The starting design was a 77-residue helical minibinder that lay with its third helix against the target, a Rieske 2Fe-2S domain-containing protein from Xanthobacter.

Target sequence: MRVKLCDLADLKEGTMLPVGIGYTLVLAVWPQGGAPRALQGLCPHAGELLIDARFDGRTITCRAHDWAFDAMTGTCTVGGVCTLVEYPSQIQEGEMFVDIEGVRPNDLRR

Starting design: QEDIMEAAYEKAEEIAEEADDLTEETIESLADEVLEELREEFGIDDDRELRRHVKIFLYQIYYRRRLKKKKKKKKKQ

Computed backbone of the complex, before any changes:
Amino acid sequence: MRVKLCDLADLKEGTMLPVGIGYTLVLAVWPQGGAPRALQGLCPHAGELLIDARFDGRTITCRAHDWAFDAMTGTCTVGGVCTLVEYPSQIQEGEMFVDIEGVRPNDLRR
Amino acid sequence: QEDIMEAAYEKAEEIAEEADDLTEETIESLADEVLEELREEFGIDDDRELRRHVKIFLYQIYYRRRLKKKKKKKKKQ
Repeated sequence: MRVKLCDLADLKEGTMLPVGIGYTLVLAVWPQGGAPRALQGLCPHAGELLIDARFDGRTITCRAHDWAFDAMTGTCTVGGVCTLVEYPSQIQEGEMFVDIEGVRPNDLRR
Repeated sequence: QEDIMEAAYEKAEEIAEEADDLTEETIESLADEVLEELREEFGIDDDRELRRHVKIFLYQIYYRRRLKKKKKKKKKQ
């Protein structure tokens, strides 16, 4: 089931917007030179929420232990071996939607 | 449990509504308040998972408030 994530007007290229959906956090991320996408908002290393993560337009950096992720691939580039999961998403008439059912966020502490 | 999550969300709304300063910097201290009231009122023990969900709820409320502020600015123009 898809759910509205955000209005695209609230998301600019090179930025990200953390959004709470149900009991999880989803990052609406627009990488520089890419397209908007929806990534898990839970850092898989220690389970910290990426609400205050740094984002420079390409790399998302968790503030707890400085694990870093490439927003274009979700791949951890600093820290360890893991990936931010991408949720299926769609943009329709200026609104971004996401489907979080059937996709479980990565969490190395589990 | 969904019952615990519903109670947590309701308390987050109460505390956020009464708070003068709901920002990304104050979410941790407001989460402490929500968890304390859940313990006192419902006997719900906190843990890291509950704290995480409470923080998500507070952030949802914070984000919705920011959207309302943006809509008011657009109407004045």

Along that helix, binder R52, K55 and I56 gathered around target L49, while binder Y59 and Q60 hydrogen-bonded to the backbone of a target strand at P18 and G20. Binder H53 and F57, with M5 from helix 1, met target Y23, and binder K70 paired with target D10. Every structure and effect on binding described here was computed by a predictive model, not measured.

## Step 1

R48W+I56E+Y63S was inferior to the starting design by the score. The model could not place the variant reliably. Binder I56 had rested on target T24 and L49, and binder Y63 on target L17. Putting a carboxylate against a leucine was plausibly costly, although that change was not isolated.

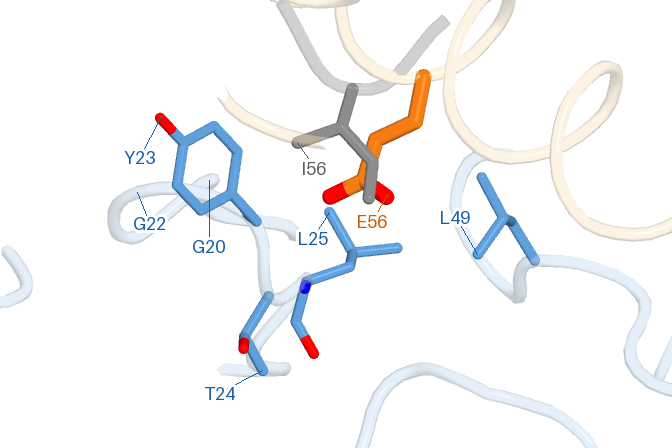
Binder I56E near target Y23, T24 and L49, with the old side chain gray, the new one orange and target residues blue. The close-ups each come from a single predicted structure, whose polar contacts are dashed; the text counts only contacts that most of the models share.

## Step 2

Q60R had a positive predicted effect and was kept. Arginine stayed against target G20, but its hydrogen bond went to the backbone of target G22 instead. The longer side chain may suit that loop, enough to offset a lost bond between binder H53 and target Y23.

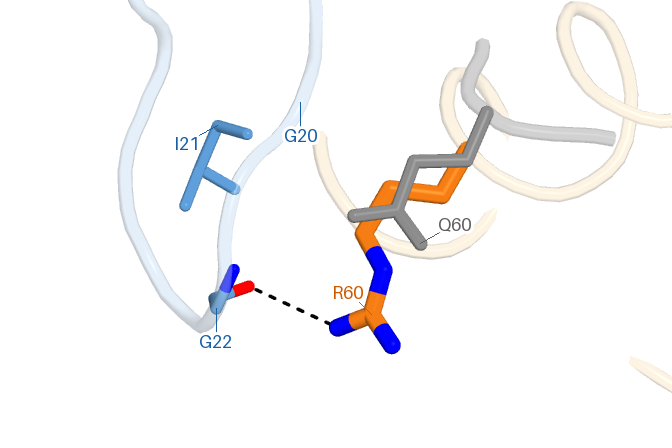
Binder Q60R beside target G20, I21 and G22.

## Step 3

R52G+K55L+L67Y was far inferior to the best design so far. No dependable binding arrangement emerged. Binder R52 and K55 had both covered target L49; glycine removes a side chain and tends to destabilize helices, either of which could have contributed.

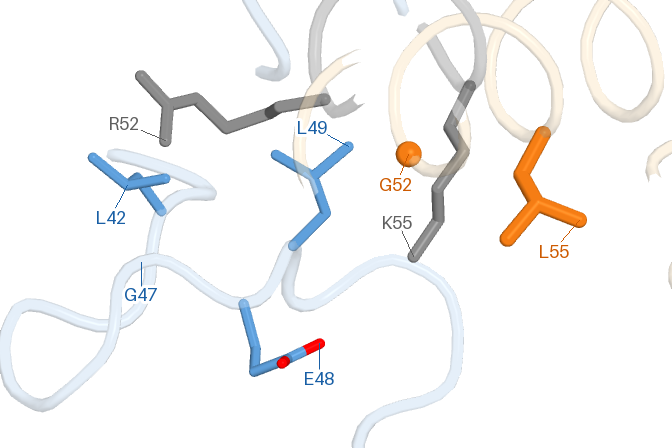
Binder R52G+K55L with target L42, G47, E48 and L49.

## Step 4

E24K+R48Y+Y62V was superior by the score and was carried forward. On helix 2, K24 retained contact with target I51, reached target D52 and formed a salt bridge with target E48. Binder Y48 lay against target G47 and R109, removing a positive charge from beside that arginine. Binder R52 gained a salt bridge to target D107, while position 62 remained without a stable contact. Better charge matching was a likely, shared explanation.

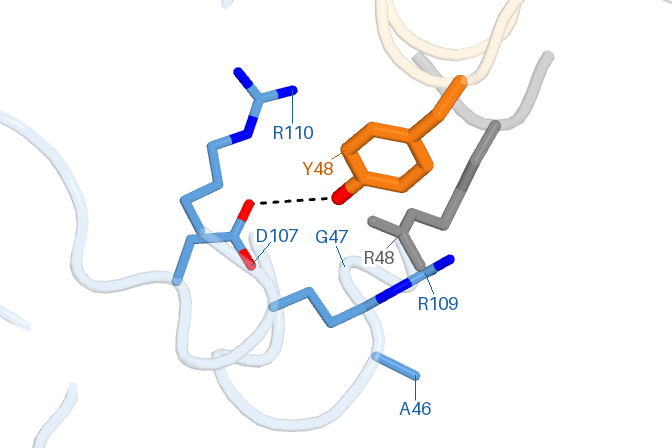
Binder R48Y near target G47, D107 and R109.

## Step 5

The predicted effect of Y48Q+E49Y+Y63M was negative. Binder Q48 lost the tyrosine's contacts, and binder Y49 gave up the glutamate's salt bridge with target R110. Binder M63 settled against target L17, apparently without compensating.

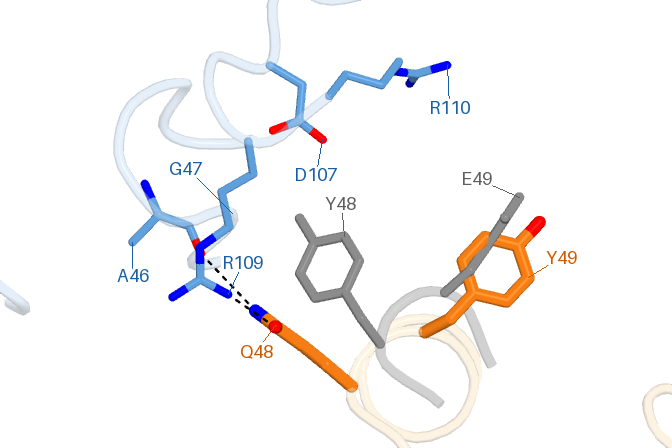
Binder Y48Q+E49Y near target G47, R109 and R110.

## Step 6

I27F, on helix 2, proved inferior by the score. Both side chains touched target I51, but binder K24 lost its contacts with target E48 and D52. The bulkier ring may have disturbed the neighbouring lysine.

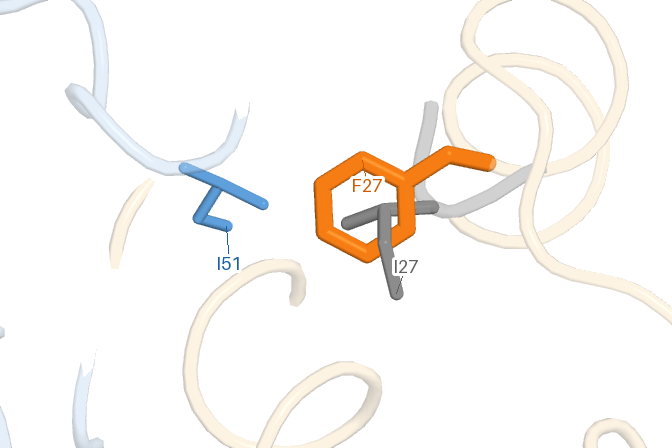
Binder I27F beside target I51.

## Step 7

M5L+R52E+K70R had a strongly negative predicted effect. The variant's position on the target was uncertain. Two changes were conservative, so suspicion fell on R52E, which put an acid where arginine had paired with target D107.

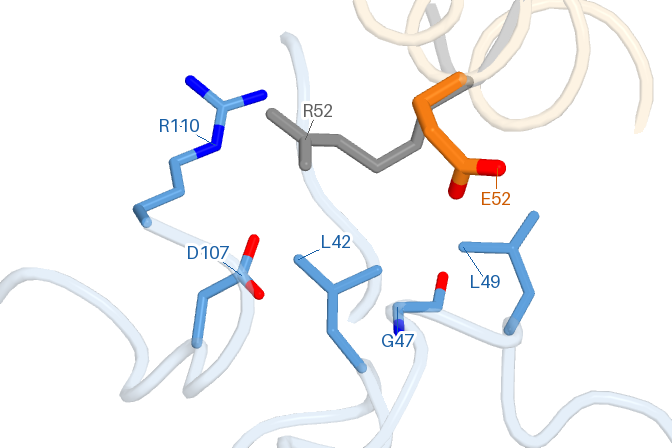
Binder R52E, laid onto the earlier design's pose, near target L42, L49 and D107.

## Step 8

By the score, R60M was inferior. Methionine lay against target V19 and G20 but could not donate the hydrogen bond to target G22, and binder I56 lost contact with target Y23. Together with step 2, this suggested that bonding to the loop mattered more than added nonpolar contact.

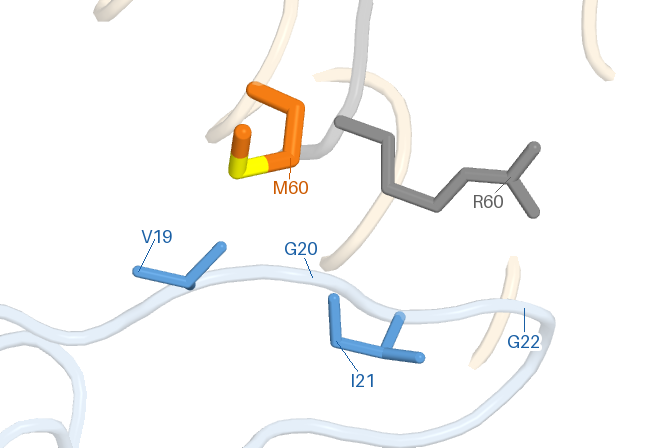
Binder R60M alongside target V19, G20 and G22.

## Step 9

For Y9E, on helix 1, the predicted effect was negative. Neither residue consistently touched the target, although binder I27 lost contact with target I51. The local contacts did not explain the result.

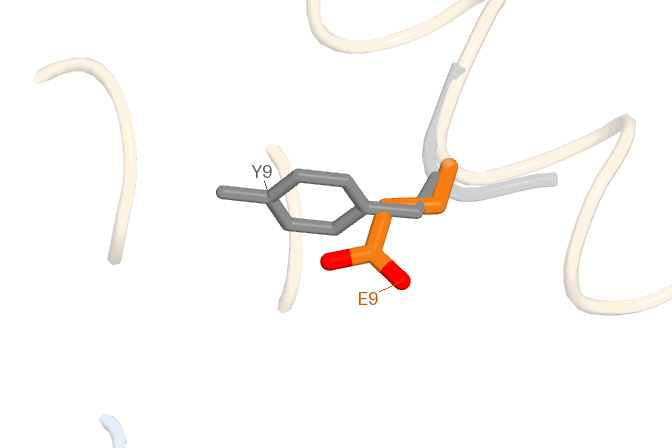
Binder Y9E, with no target residue close enough to be drawn.

## Step 10

K24R+R52D+Y59L was markedly inferior by the score. Binder R24 exchanged the lysine's partners for target A64. Binder D52 paired with target R109 but sat near the like charge of target D107. Binder L59 still touched target L25 and I51, yet lost the hydrogen bond to target P18. Any of these could have contributed.

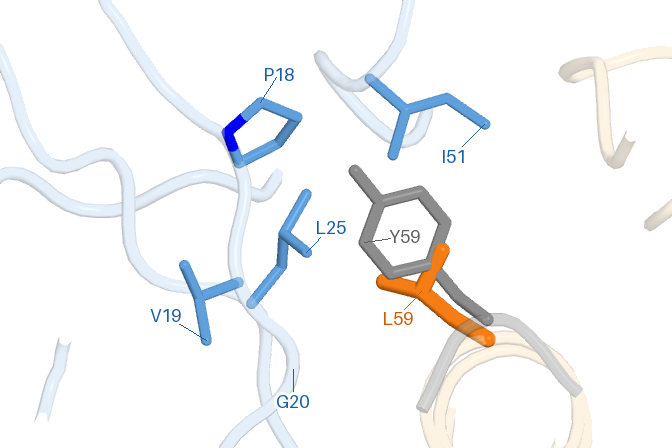
Binder Y59L among target P18, L25 and I51.

## Step 11

The predicted effect of K24M+K55R+L67D was strongly negative. The model found no convincing placement. Methionine could not preserve the salt bridge to target E48, and binder D67 introduced an acid near target D10, so both were plausible electrostatic liabilities.

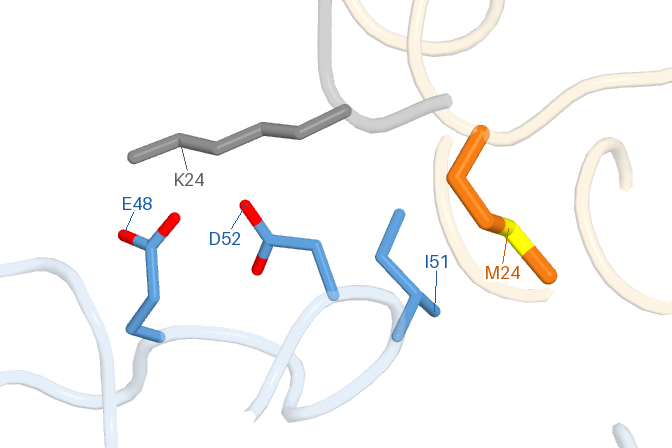
Binder K24M, laid onto the earlier design's pose, near target E48, I51 and D52.

## Step 12

R52A+Y59F+R60S was far inferior by the score. Binder A52 lost the arginine's contacts, and binder S60 only grazed target G20. Binder F59 preserved the ring's packing but had no hydroxyl to offer target P18. The combined loss of polar anchors probably accounted for the decline.

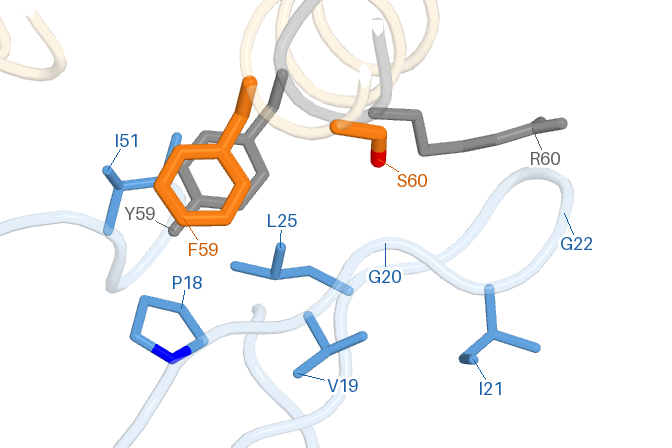
Binder Y59F+R60S with target P18, G20, G22, L25 and I51.

## Step 13

E28Y+I56V+Y59R had a large negative predicted effect. No trustworthy complex was obtained. Valine shortened a side chain that had touched target Y23, T24 and L49, while arginine presumably suited the nonpolar patch of target P18, L25 and I51 poorly.

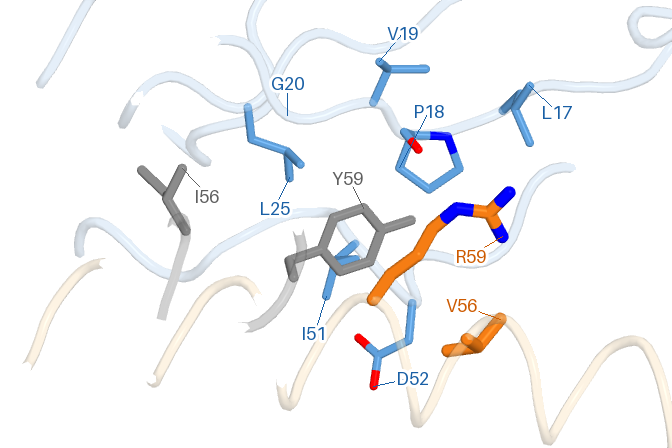
Binder I56V+Y59R with target P18, L25 and I51.

## Step 14

By the score, L22E+Y59I+K71R was greatly inferior. Like leucine before it, binder I59 reached target L25 and I51 but not P18. Binder E22 made no lasting contact, and the salt bridge from binder K24 to target E48 disappeared, so the cost may have been spread across sites.

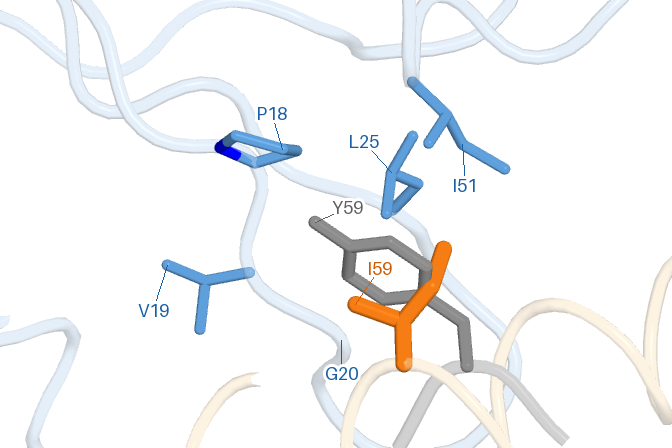
Binder Y59I near target P18, L25 and I51.

## Step 15

For L22Y+E49R+Y59F, the predicted effect was strongly negative. Binder F59 touched target P18, V19, L25 and I51 without forming the backbone hydrogen bond, and binder R49 lost the salt bridge to target R110. Aromatic packing apparently could not replace these polar interactions, although other contacts also lapsed.

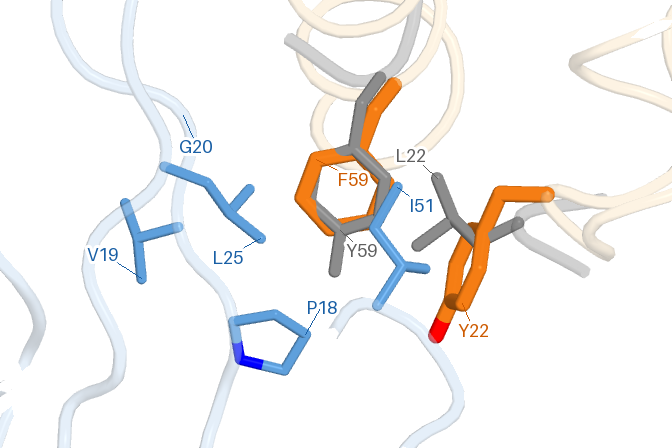
Binder L22Y+Y59F with target P18, V19, L25 and I51.

## Step 16

L22A+E28D+K71E was inferior by the score. Binder A22 still only brushed target I51, binder D28 kept a negative charge near target E48, and position 71 remained without a partner. The nearly unchanged contacts offered no clear cause.

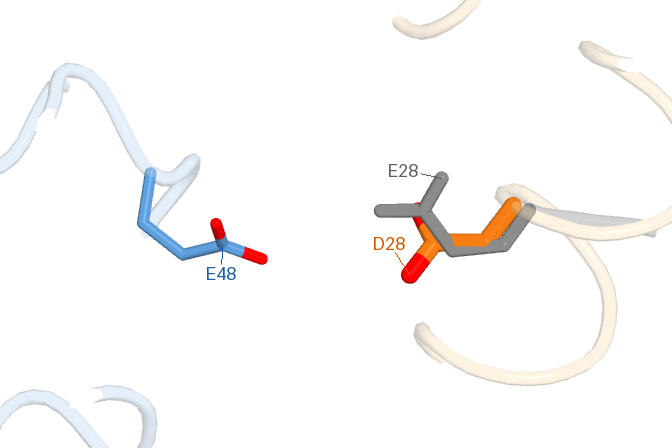
Binder E28D beside target E48.

## Step 17

E28I+E49D+K71R had a positive predicted effect, replacing the step 4 variant as the best design so far. Binder I28 made no stable contact but removed the acid near target E48. Binder D49 preserved the salt bridge to target R110, and binder K24 gained one with target D52. Relief of repulsion may have helped, even though binder R71 approached the like charge of target K4.

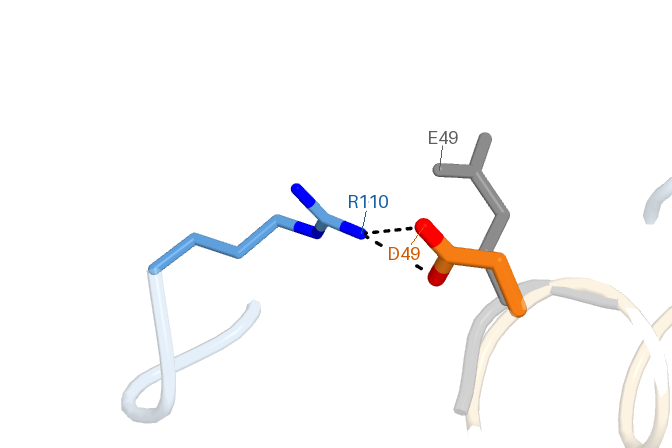
Binder E49D beside target R110.

## Step 18

A19V+K55R+L67K was superior by the score and was retained. Where leucine had only skimmed target D10, binder K67 formed a salt bridge. Binder R55 stayed on target L49, binder V19 had no regular partner, and binder Y48 gained a hydrogen bond to target D107. The new polar contacts offered a reasonable explanation, though no change was tested alone.

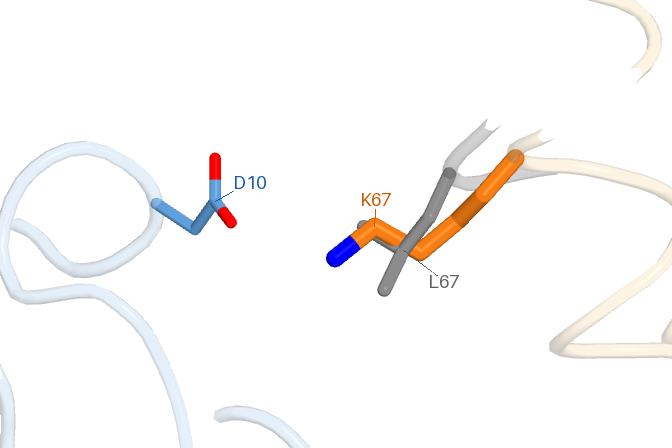
Binder L67K beside target D10.

## The resulting design and the target's preferences

The overall best design carried A19V+E24K+E28I+R48Y+E49D+K55R+Q60R+Y62V+L67K+K71R. It was far superior to the start by the score, and its interface was predicted with confidence.

Final design: QEDIMEAAYEKAEEIAEEVDDLTKETIISLADEVLEELREEFGIDDDYDLRRHVRIFLYRIVYRRRKKKKRKKKKKQ

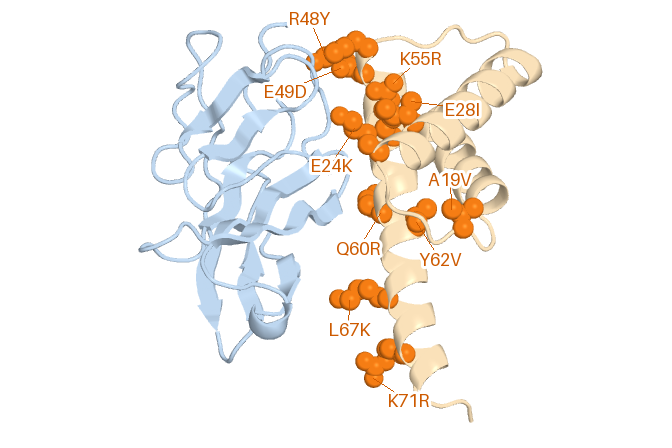
The whole final complex, with the target pale blue, the binder pale orange and side chains that differ from the start as orange spheres.

The predictions favored a helix anchored to the target's backbone: tyrosine at binder position 59, bonding to target P18 while covering L25 and I51, and arginine at binder position 60, reaching target G22. Binder M5, H53, I56 and F57 supplied packing around target Y23, though none was tested alone.

Around this core, the predictions favored complementary charges: binder K24 against target E48 and D52, binder R52 against target D107, an acid at binder position 49 against target R110, and binder K67 against target D10. An uncharged tyrosine at binder position 48 appeared to suit target D107 and R109.

The predictions argued against acids facing the target's acidic residues, a bulky ring at binder position 27 and methionine at 60. Above all, every variant that replaced binder R52 or Y59 was far inferior by the score, although each also carried other changes.